Scientist: The target is uL18, a protein of the large ribosomal subunit. The site is a stretch of strands with neighbouring loops and helices, and the binder is an antibody Fv.

Target: MKQTRTAARQSRHQRIRRKVKGTSDRPRLAVFRSHQHIYAQVIDDTRHHTLVAASSLEPELRQKLGKGSTCAASIAVGRLIAERAKAAGIERVVFDRGGNIYHGRVKALADAAREGGLDF

Starting design: VH: EVQLVQSGAEVKKPGESLKISCKGSGYSPDINLIGWVRQMPGKGLEWMGLIFPYLSPTEYSPSFQGQVTISADKSITTAYLQWSSLKASDTAMYYCARQSKGGTARFDSWGQGTLVTVSS VL: DIVMTQTPLSSPVTLGQPASISCRSSQSLLDSDGDTVLSWLQQRPGQPPRLLIYEASNRFSGVPDRFSGSGAGTDFTLKISRVEAEDVGVYYCMQGVQSPTTFGGGTKVEIK

The two are predicted to dock like this:
């Protein structure tokens, strides 16, 4: 009788739903996942402008990783977004978990970005 | 409140090229994955592929790989769908749709559609 | 490719009565993070599709509460508790757990 895994996920109703806004001094690190890939952007919301981005869909990462749906791919994207942000002079961000999807691959990306030097 | 505005209807002959557009109106600071969906006359919906406009990587449905080109203008949030040589069987309504941040398979904003008619 | 099968193909209903649309997938729609990647779209006559339900059961912003989604694994249902004239159109289920994204064949809801 399988019940507990699905029930546990359903019982996690308390999701953070709030407006996350970045500034020029502390832009927003936004993360989006699909089944096949994960995506990150660092956004200056005051200028409505993406400063840097990274994704497992990029040819170099796709070729290197094979699958974009793994935690390994999420770690790679997290490191890459941190590297690109640092090269662009960005050290501090506000993390946007996208409401109710902070787990698994999203968490792996965030942890890797912090390890790569982004402060949030 | 992102709205997707597509270019106008097209009447073409077989063998002609065509490029149609999908532009996000207003400022769009969130991650914008833009997908293209075909609806042949009297038929259902078919996913053609997607693009991450800020970095321009694409993913195609196997049915459309090599049949169309999806591209984007990196300086604005505009995606394009392009044929090098149209066929009568390309007659259809073409929609663009945005996936929302923090989710998969949502397609939470849709363009108004671009009717492409290919006839002798 | 994940095949999405909708039934019925056509659902004529009397105004104010419920409608129920079934969607079955050829594979589980549970992704590696434990989310069910199933959406329901509505396409009114002459209009683009619009999102009604995402993640099997969550109503999208602005969608009336007479629409509800349920299901897990491979079997999903969209219910309209009391059909109104504005609900006429074609309803599609859609999976995003596996590329390519695929849609059900559609269910036409009409007033009889």
């Amino acid at each position: 009788m399988k019940q507990t895994r699905t029930a546990a996920r359903q019982s996690r109703h308390q999701r953070i739903r709030r407006k996350v806004k970045g500034t020029s001094d502390r832009p927003r690190l936004a993360v989006f996942r699909s089944h096949q890939h994960i995506y990150a952007q660092v956004i200056d919301d005051t200028r409505h402008h993406t400063l840097v981005a990274a994704s497992s869909l990029e040819p170099e990462l796709r070729q290197k990783l094979g699958k974009g749906s793994t935690c390994a791919a999420s770690i790679a994207v997290g490191r890459l977004i941190a590297e690109r942000a640092k090269a662009a002079g960005i050290e501090r961000v506000v993390f946007d978990r996208g409401g109710n999807i902070y787990h698994g691959r999203v968490k792996a990306l965030a942890d890797a970005a912090r390890e790569g030097g982004l402060d949030f | 409140e992102v709205q997707l505005v597509q270019s106008g209807a097209e009447v073409k002959k077989p063998g002609e090229s065509l490029k149609i557009s999908c532009k996000g109106s207003g400022y769009s600071p969130d991650i914008n994955l833009i997908g293209w969906v075909r609806q042949m006359p009297g038929k259902g919906l078919e996913w053609m592929g997607l693009i991450f406009p800020y970095l321009s990587p694409t993913e195609y449905s196997p049915s459309f790989q090599g049949q169309v080109t999806i591209s984007a203008d990196k300086s604005i949030t505009t995606a394009y769908l392009q044929w090098s040589s149209l066929k009568a069987s390309d007659t259809a309504m073409y929609y663009c749709a945005r996936q929302s941040k923090g989710g998969t398979a949502r397609f939470d904003s849709w363009g108004q559609g671009t009717l492409v008619t290919v006839s002798s | 490719d994940i095949v999405m099968t909708q039934t019925p193909l056509s659902s004529p209903v009397t105004l104010g009565q419920p409608a129920s649309i079934s969607c079955r997938s050829s594979q589980s729609l549970l992704d590696s993070d434990g989310d069910t990647v199933l959406s329901w779209l509505q396409q009114r006559p002459g209009q683009p599709p619009r999102l009604l339900i995402y993640e099997a059961s969550n109503r999208f912003s602005g969608v009336p509460d007479r629409f509800s989604g349920s299901g897990a694994g491979t079997d999903f249902t969209l219910k309209i508790s009391r059909v109104e004239a504005e609900d006429v159109g074609v309803y599609y289920c859609m999976q995003g757990v596996q590329s390519p994204t695929t849609f059900g064949g559609g269910t036409k809801v009409e007033i009889k």

Colleague: All structures and binding outcomes here are computed, not measured. Numbering runs sequentially along each chain, and residues without a heavy-chain or light-chain label are the target's.

Scientist: Predict the consequence of heavy-chain P29F+G103V for target engagement.

Colleague: Probably far weaker engagement. At the start, heavy-chain P29 rests against I43, and heavy-chain G103 grazes F32 and R33. The candidate cannot be placed reliably, so there are no new contacts to explain the drop.

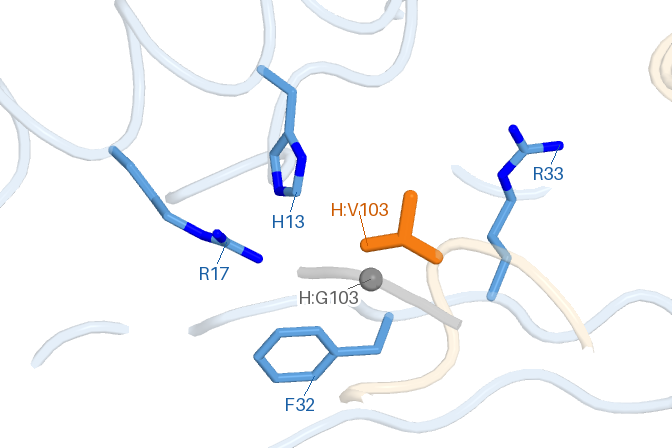
Heavy-chain G103V is shown with target F32 and R33, with the old side chain gray, the new one orange and target residues blue. Dashes in these pictures mark polar contacts in a single prediction; the text counts only contacts that most of the models share.

Scientist: Does heavy-chain P29N + light-chain G34D+Q98N gain or lose affinity?

Colleague: Neither; predicted affinity is about unchanged, so the starting design stays. Heavy-chain N29 keeps I43 and adds hydrogen bonds to D45 and the H48 backbone. Light-chain N98 bonds to H35, while light-chain D34 finds no steady partner. The extra bonds bring no evident net benefit.

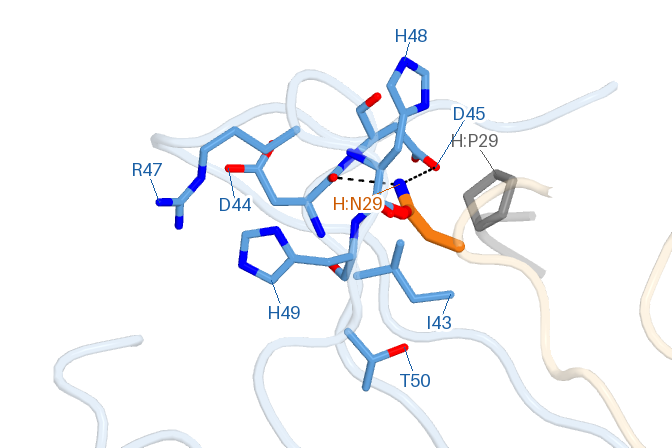
Heavy-chain P29N is shown with target I43, D45, H48 and H49.

Scientist: True or false: heavy-chain Y54P+P57V would outperform the best design so far.

Colleague: True, it is predicted to bind better, and both swaps carry forward. Heavy-chain P54 keeps the tyrosine's T50 contact and trades A53 for Q41, while heavy-chain V57 reaches E58 as well as L57. The loop may sit more snugly, although light-chain D33 loses a hydrogen bond to the R105 backbone.

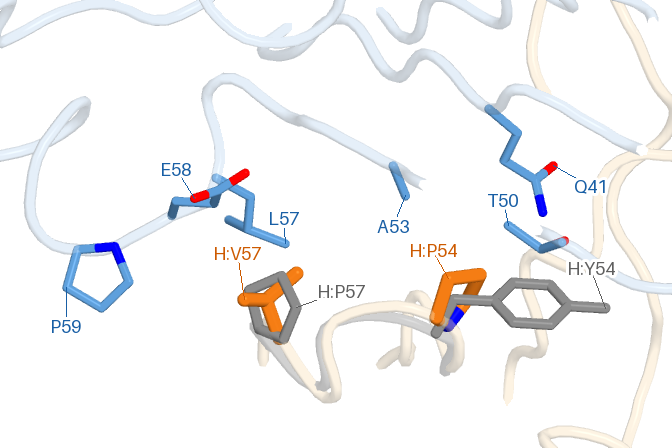
Heavy-chain Y54P+P57V is shown with target Q41, T50, L57 and E58.

Scientist: What does light-chain S99A+T101S do to engagement?

Colleague: Probably little, and the candidate is set aside. Light-chain S99 lies against Q36, whereas the alanine only brushes H35 and Q36. Light-chain S101 just reaches H35.

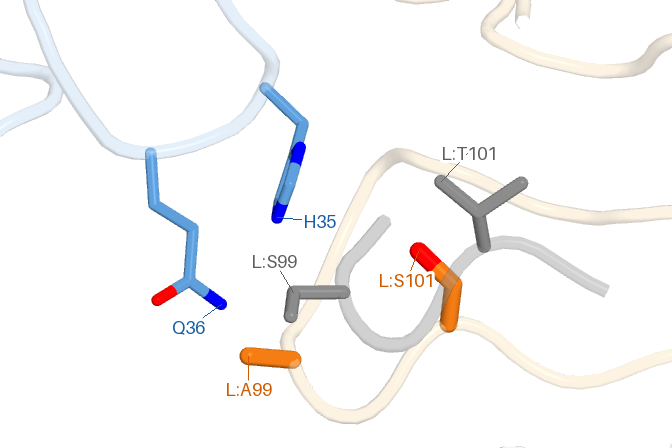
Light-chain S99A+T101S is shown with target H35 and Q36.

Scientist: Tell me whether heavy-chain L33F + light-chain D35S+E55L gains or loses affinity.

Colleague: It loses predicted affinity. Heavy-chain F33 keeps Y39 but gives up F32, and light-chain S35 cannot form the aspartate's salt bridge to R9. Light-chain L55 meets Q10, and the pose shifts. Lost packing and lost charge pairing could both contribute.

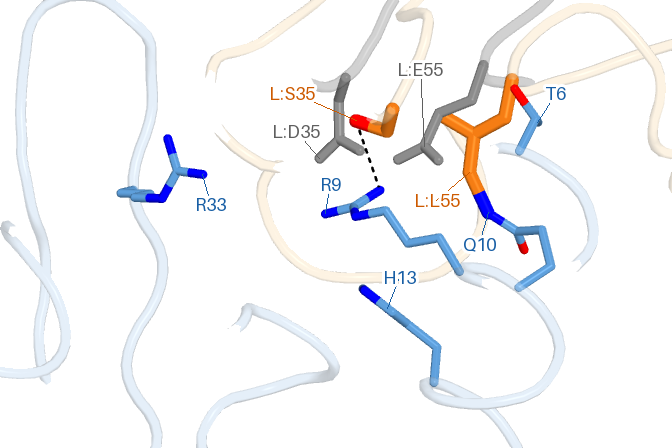
Light-chain D35S+E55L is shown with target R9, Q10, H13 and R33.

Scientist: True or false: heavy-chain K101P+F107Y + light-chain T101S would beat the best design so far.

Colleague: True, modelled binding improves, and all three swaps stay. Heavy-chain K101 only skims F32, D96 and G98, whereas proline settles on F32, plausibly a better match for that nonpolar ring. Light-chain S101 now hydrogen-bonds to H35, and heavy-chain Y107 has no steady contact. Elsewhere, heavy-chain W47 meets H35, heavy-chain Q99 bonds to S34, and heavy-chain G102 pairs backbones with G98. No single swap can claim the gain.

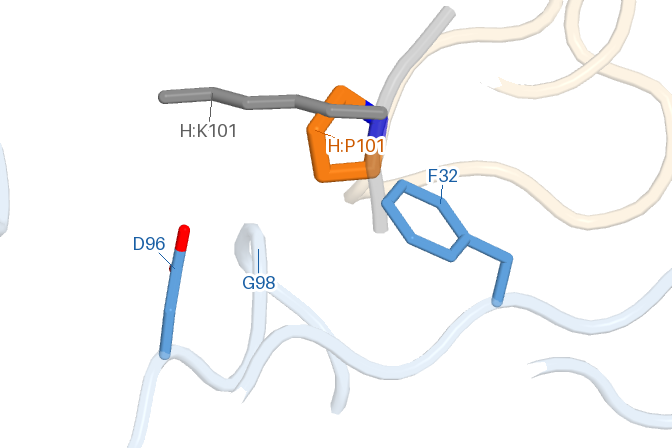
Heavy-chain K101P is shown with target F32, D96 and G98.

Scientist: Predict how heavy-chain P29N+L50W+V57Y affects engagement.

Colleague: It probably becomes far weaker. Heavy-chain N29 loosens the proline's packing against I43, H48 and H49. Heavy-chain W50 presses on S34, and heavy-chain Y57 retains L57 and E58. Heavy-chain W47 loses H35 and heavy-chain Q99 loses its S34 bond, perhaps because the added bulk crowds them.

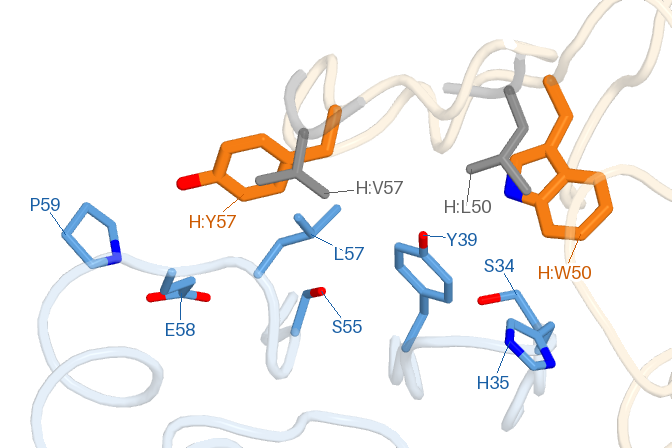
Heavy-chain L50W+V57Y is shown with target S34, H35, L57 and E58.

Scientist: Does affinity rise or fall with heavy-chain N32L+G102I + light-chain S57T?

Colleague: It is expected to fall. Heavy-chain I102 lacks the glycine's backbone hydrogen bond to G98, possibly because a branched residue restricts the loop. Heavy-chain L32 still meets F32, and light-chain T57 gives up only faint contacts. The pose shifts, costing contacts with S34, H35 and S55.

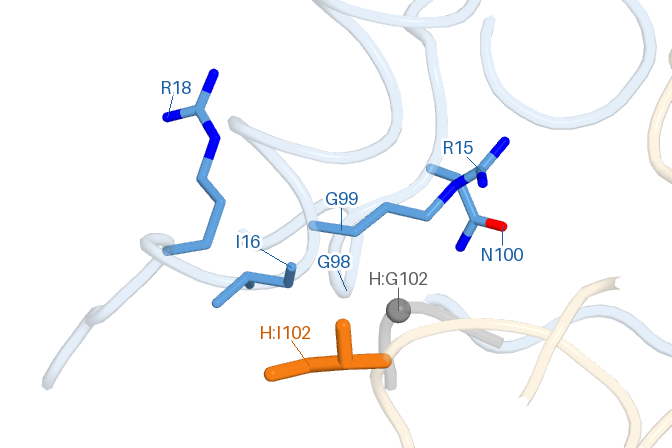
Heavy-chain G102I is shown with target G98, G99 and N100.

Scientist: True or false: heavy-chain P54F + light-chain D35Y+S101Q would outperform the best design so far.

Colleague: False, it is predicted to underperform. Light-chain Y35 replaces salt bridges to R9 and R33 with a hydrogen bond to R12 and packing against R33. Light-chain Q101 drops the H35 bond. Heavy-chain F54 leaves Q41 for T50, V52 and A53 in a shifted pose, whose new contacts apparently fail to cover the losses.

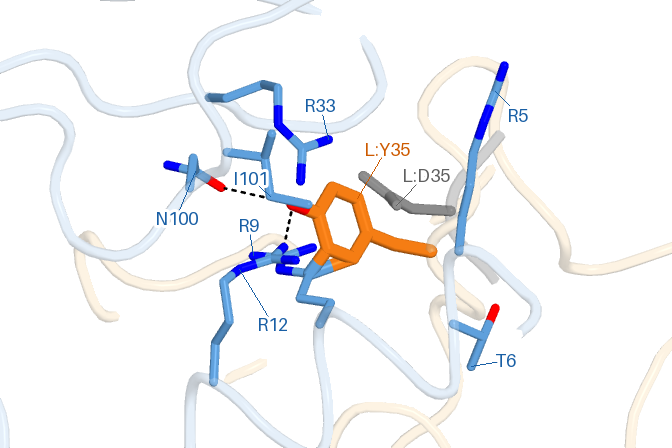
Light-chain D35Y is shown with target R9, R12 and R33.

Scientist: What follows for engagement from heavy-chain I31F+P53I + light-chain S99A?

Colleague: Probably stronger engagement, and all three swaps carry forward. The contacts don't explain it: neither heavy-chain position steadily touches the target before or after, and light-chain A99 lies against H35 as the serine does.

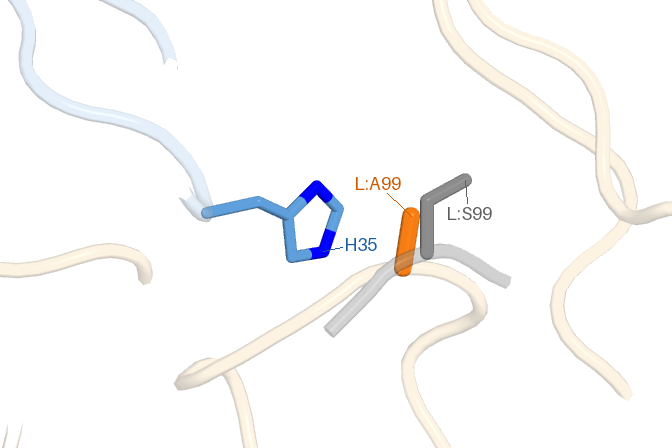
Light-chain S99A is shown with target H35.

Scientist: Tell me whether heavy-chain E59Y + light-chain N58T gains or loses affinity.

Colleague: It loses computed affinity. Heavy-chain Y59 keeps L57 but forfeits the glutamate's hydrogen bond to H35. Light-chain T58 gains a bond to Q10, which suggests the H35 bond may be the more valuable one.

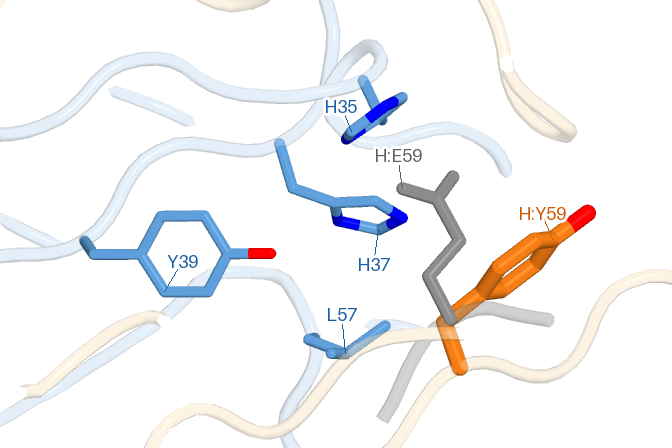
Heavy-chain E59Y is shown with target H35 and L57.

Scientist: True or false: heavy-chain Y27S+P29M+F52N would beat the best design so far.

Colleague: False, predicted binding is far worse. Heavy-chain F52 spans Y39, Q41, A53 and S55, while asparagine manages only Y39 and a hydrogen bond to Q41. Heavy-chain S27 loses H48, and heavy-chain M29 moves from I43 to H48. Removing two aromatic rings probably sacrifices much packing.

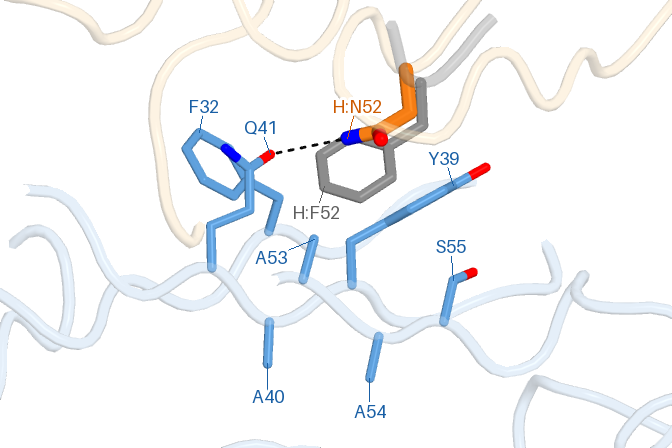
Heavy-chain F52N is shown with target Y39, Q41, A53 and S55.

Scientist: Predict the consequence of heavy-chain F52Q+S100T.

Colleague: Probably far weaker engagement. Heavy-chain Q52 retains only Y39, and heavy-chain T100 loses a glancing touch on F32. Neither candidate isolates heavy-chain F52, but both suggest that a polar amide is a poor substitute for its broad ring.

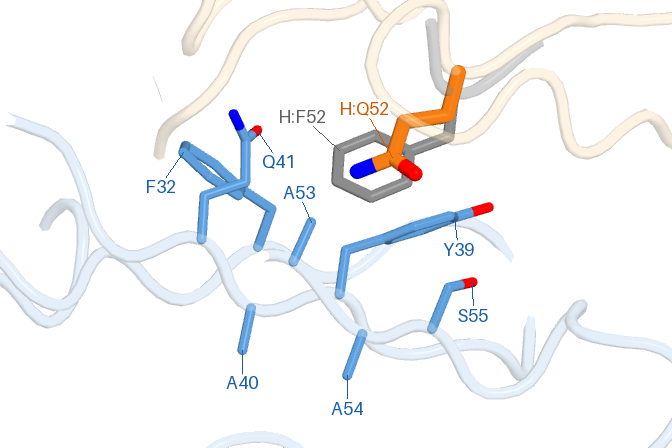
Heavy-chain F52Q is shown with target Y39, Q41, A53 and S55.

Scientist: Does heavy-chain D30E+G103F gain or lose affinity?

Colleague: It loses a great deal of predicted affinity. Heavy-chain E30 grazes R28, much like the aspartate. Heavy-chain G103 bonds through its backbone to G98 and N100, and phenylalanine loses both bonds. Glycine may allow a close approach that larger residues prevent, which would also fit the valine candidate.

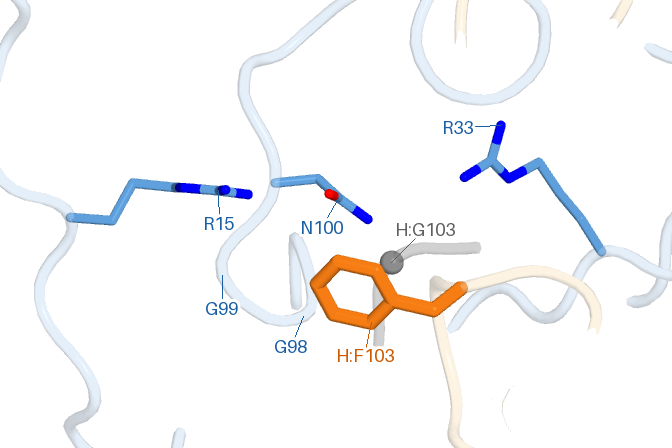
Heavy-chain G103F is shown with target R33, G98 and N100.

Scientist: Which design comes out best overall?

Colleague: The one carrying heavy-chain I31F+P53I+Y54P+P57V+K101P+F107Y + light-chain S99A+T101S. It is predicted to bind far better than the start, with a confidently modelled interface.

Final design: VH: EVQLVQSGAEVKKPGESLKISCKGSGYSPDFNLIGWVRQMPGKGLEWMGLIFIPLSVTEYSPSFQGQVTISADKSITTAYLQWSSLKASDTAMYYCARQSPGGTARYDSWGQGTLVTVSS VL: DIVMTQTPLSSPVTLGQPASISCRSSQSLLDSDGDTVLSWLQQRPGQPPRLLIYEASNRFSGVPDRFSGSGAGTDFTLKISRVEAEDVGVYYCMQGVQAPSTFGGGTKVEIK

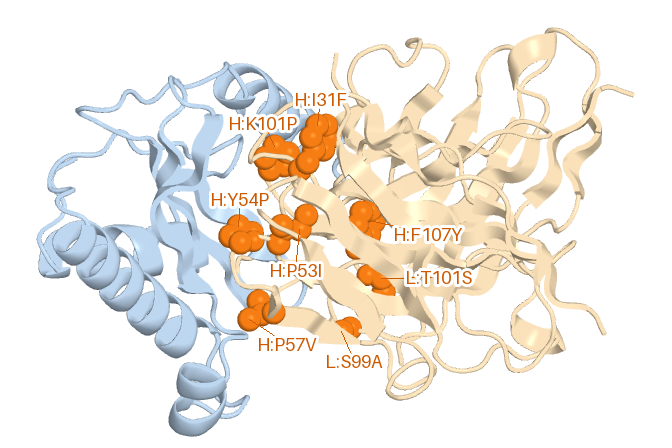
The final complex shows the target in pale blue and the binder in pale orange, with side chains that differ from the start as orange spheres.

Scientist: So what does this target want from a binder?

Colleague: Across the strands, the predictions favor nonpolar packing: aromatic heavy-chain F52 over Y39, Q41, A53 and S55, compact heavy-chain P54 and V57 nearby, and heavy-chain L33 and P101 against F32. Heavy-chain Y27 and P29 extend that packing to H48 and I43.

They also favor acidic light-chain D31, D33 and D35 facing the basic patch of R33 and R105, hydrogen bonds to H35 from heavy-chain E59 and light-chain S101, and glycines at heavy-chain 102 and 103 beside the G98 loop.

They disfavor candidates that enlarge those glycines, put an amide at heavy-chain 52, remove the charge at light-chain 35, or place bulky rings near S34 and H35. Because the swaps come in groups, each of these preferences remains an inference.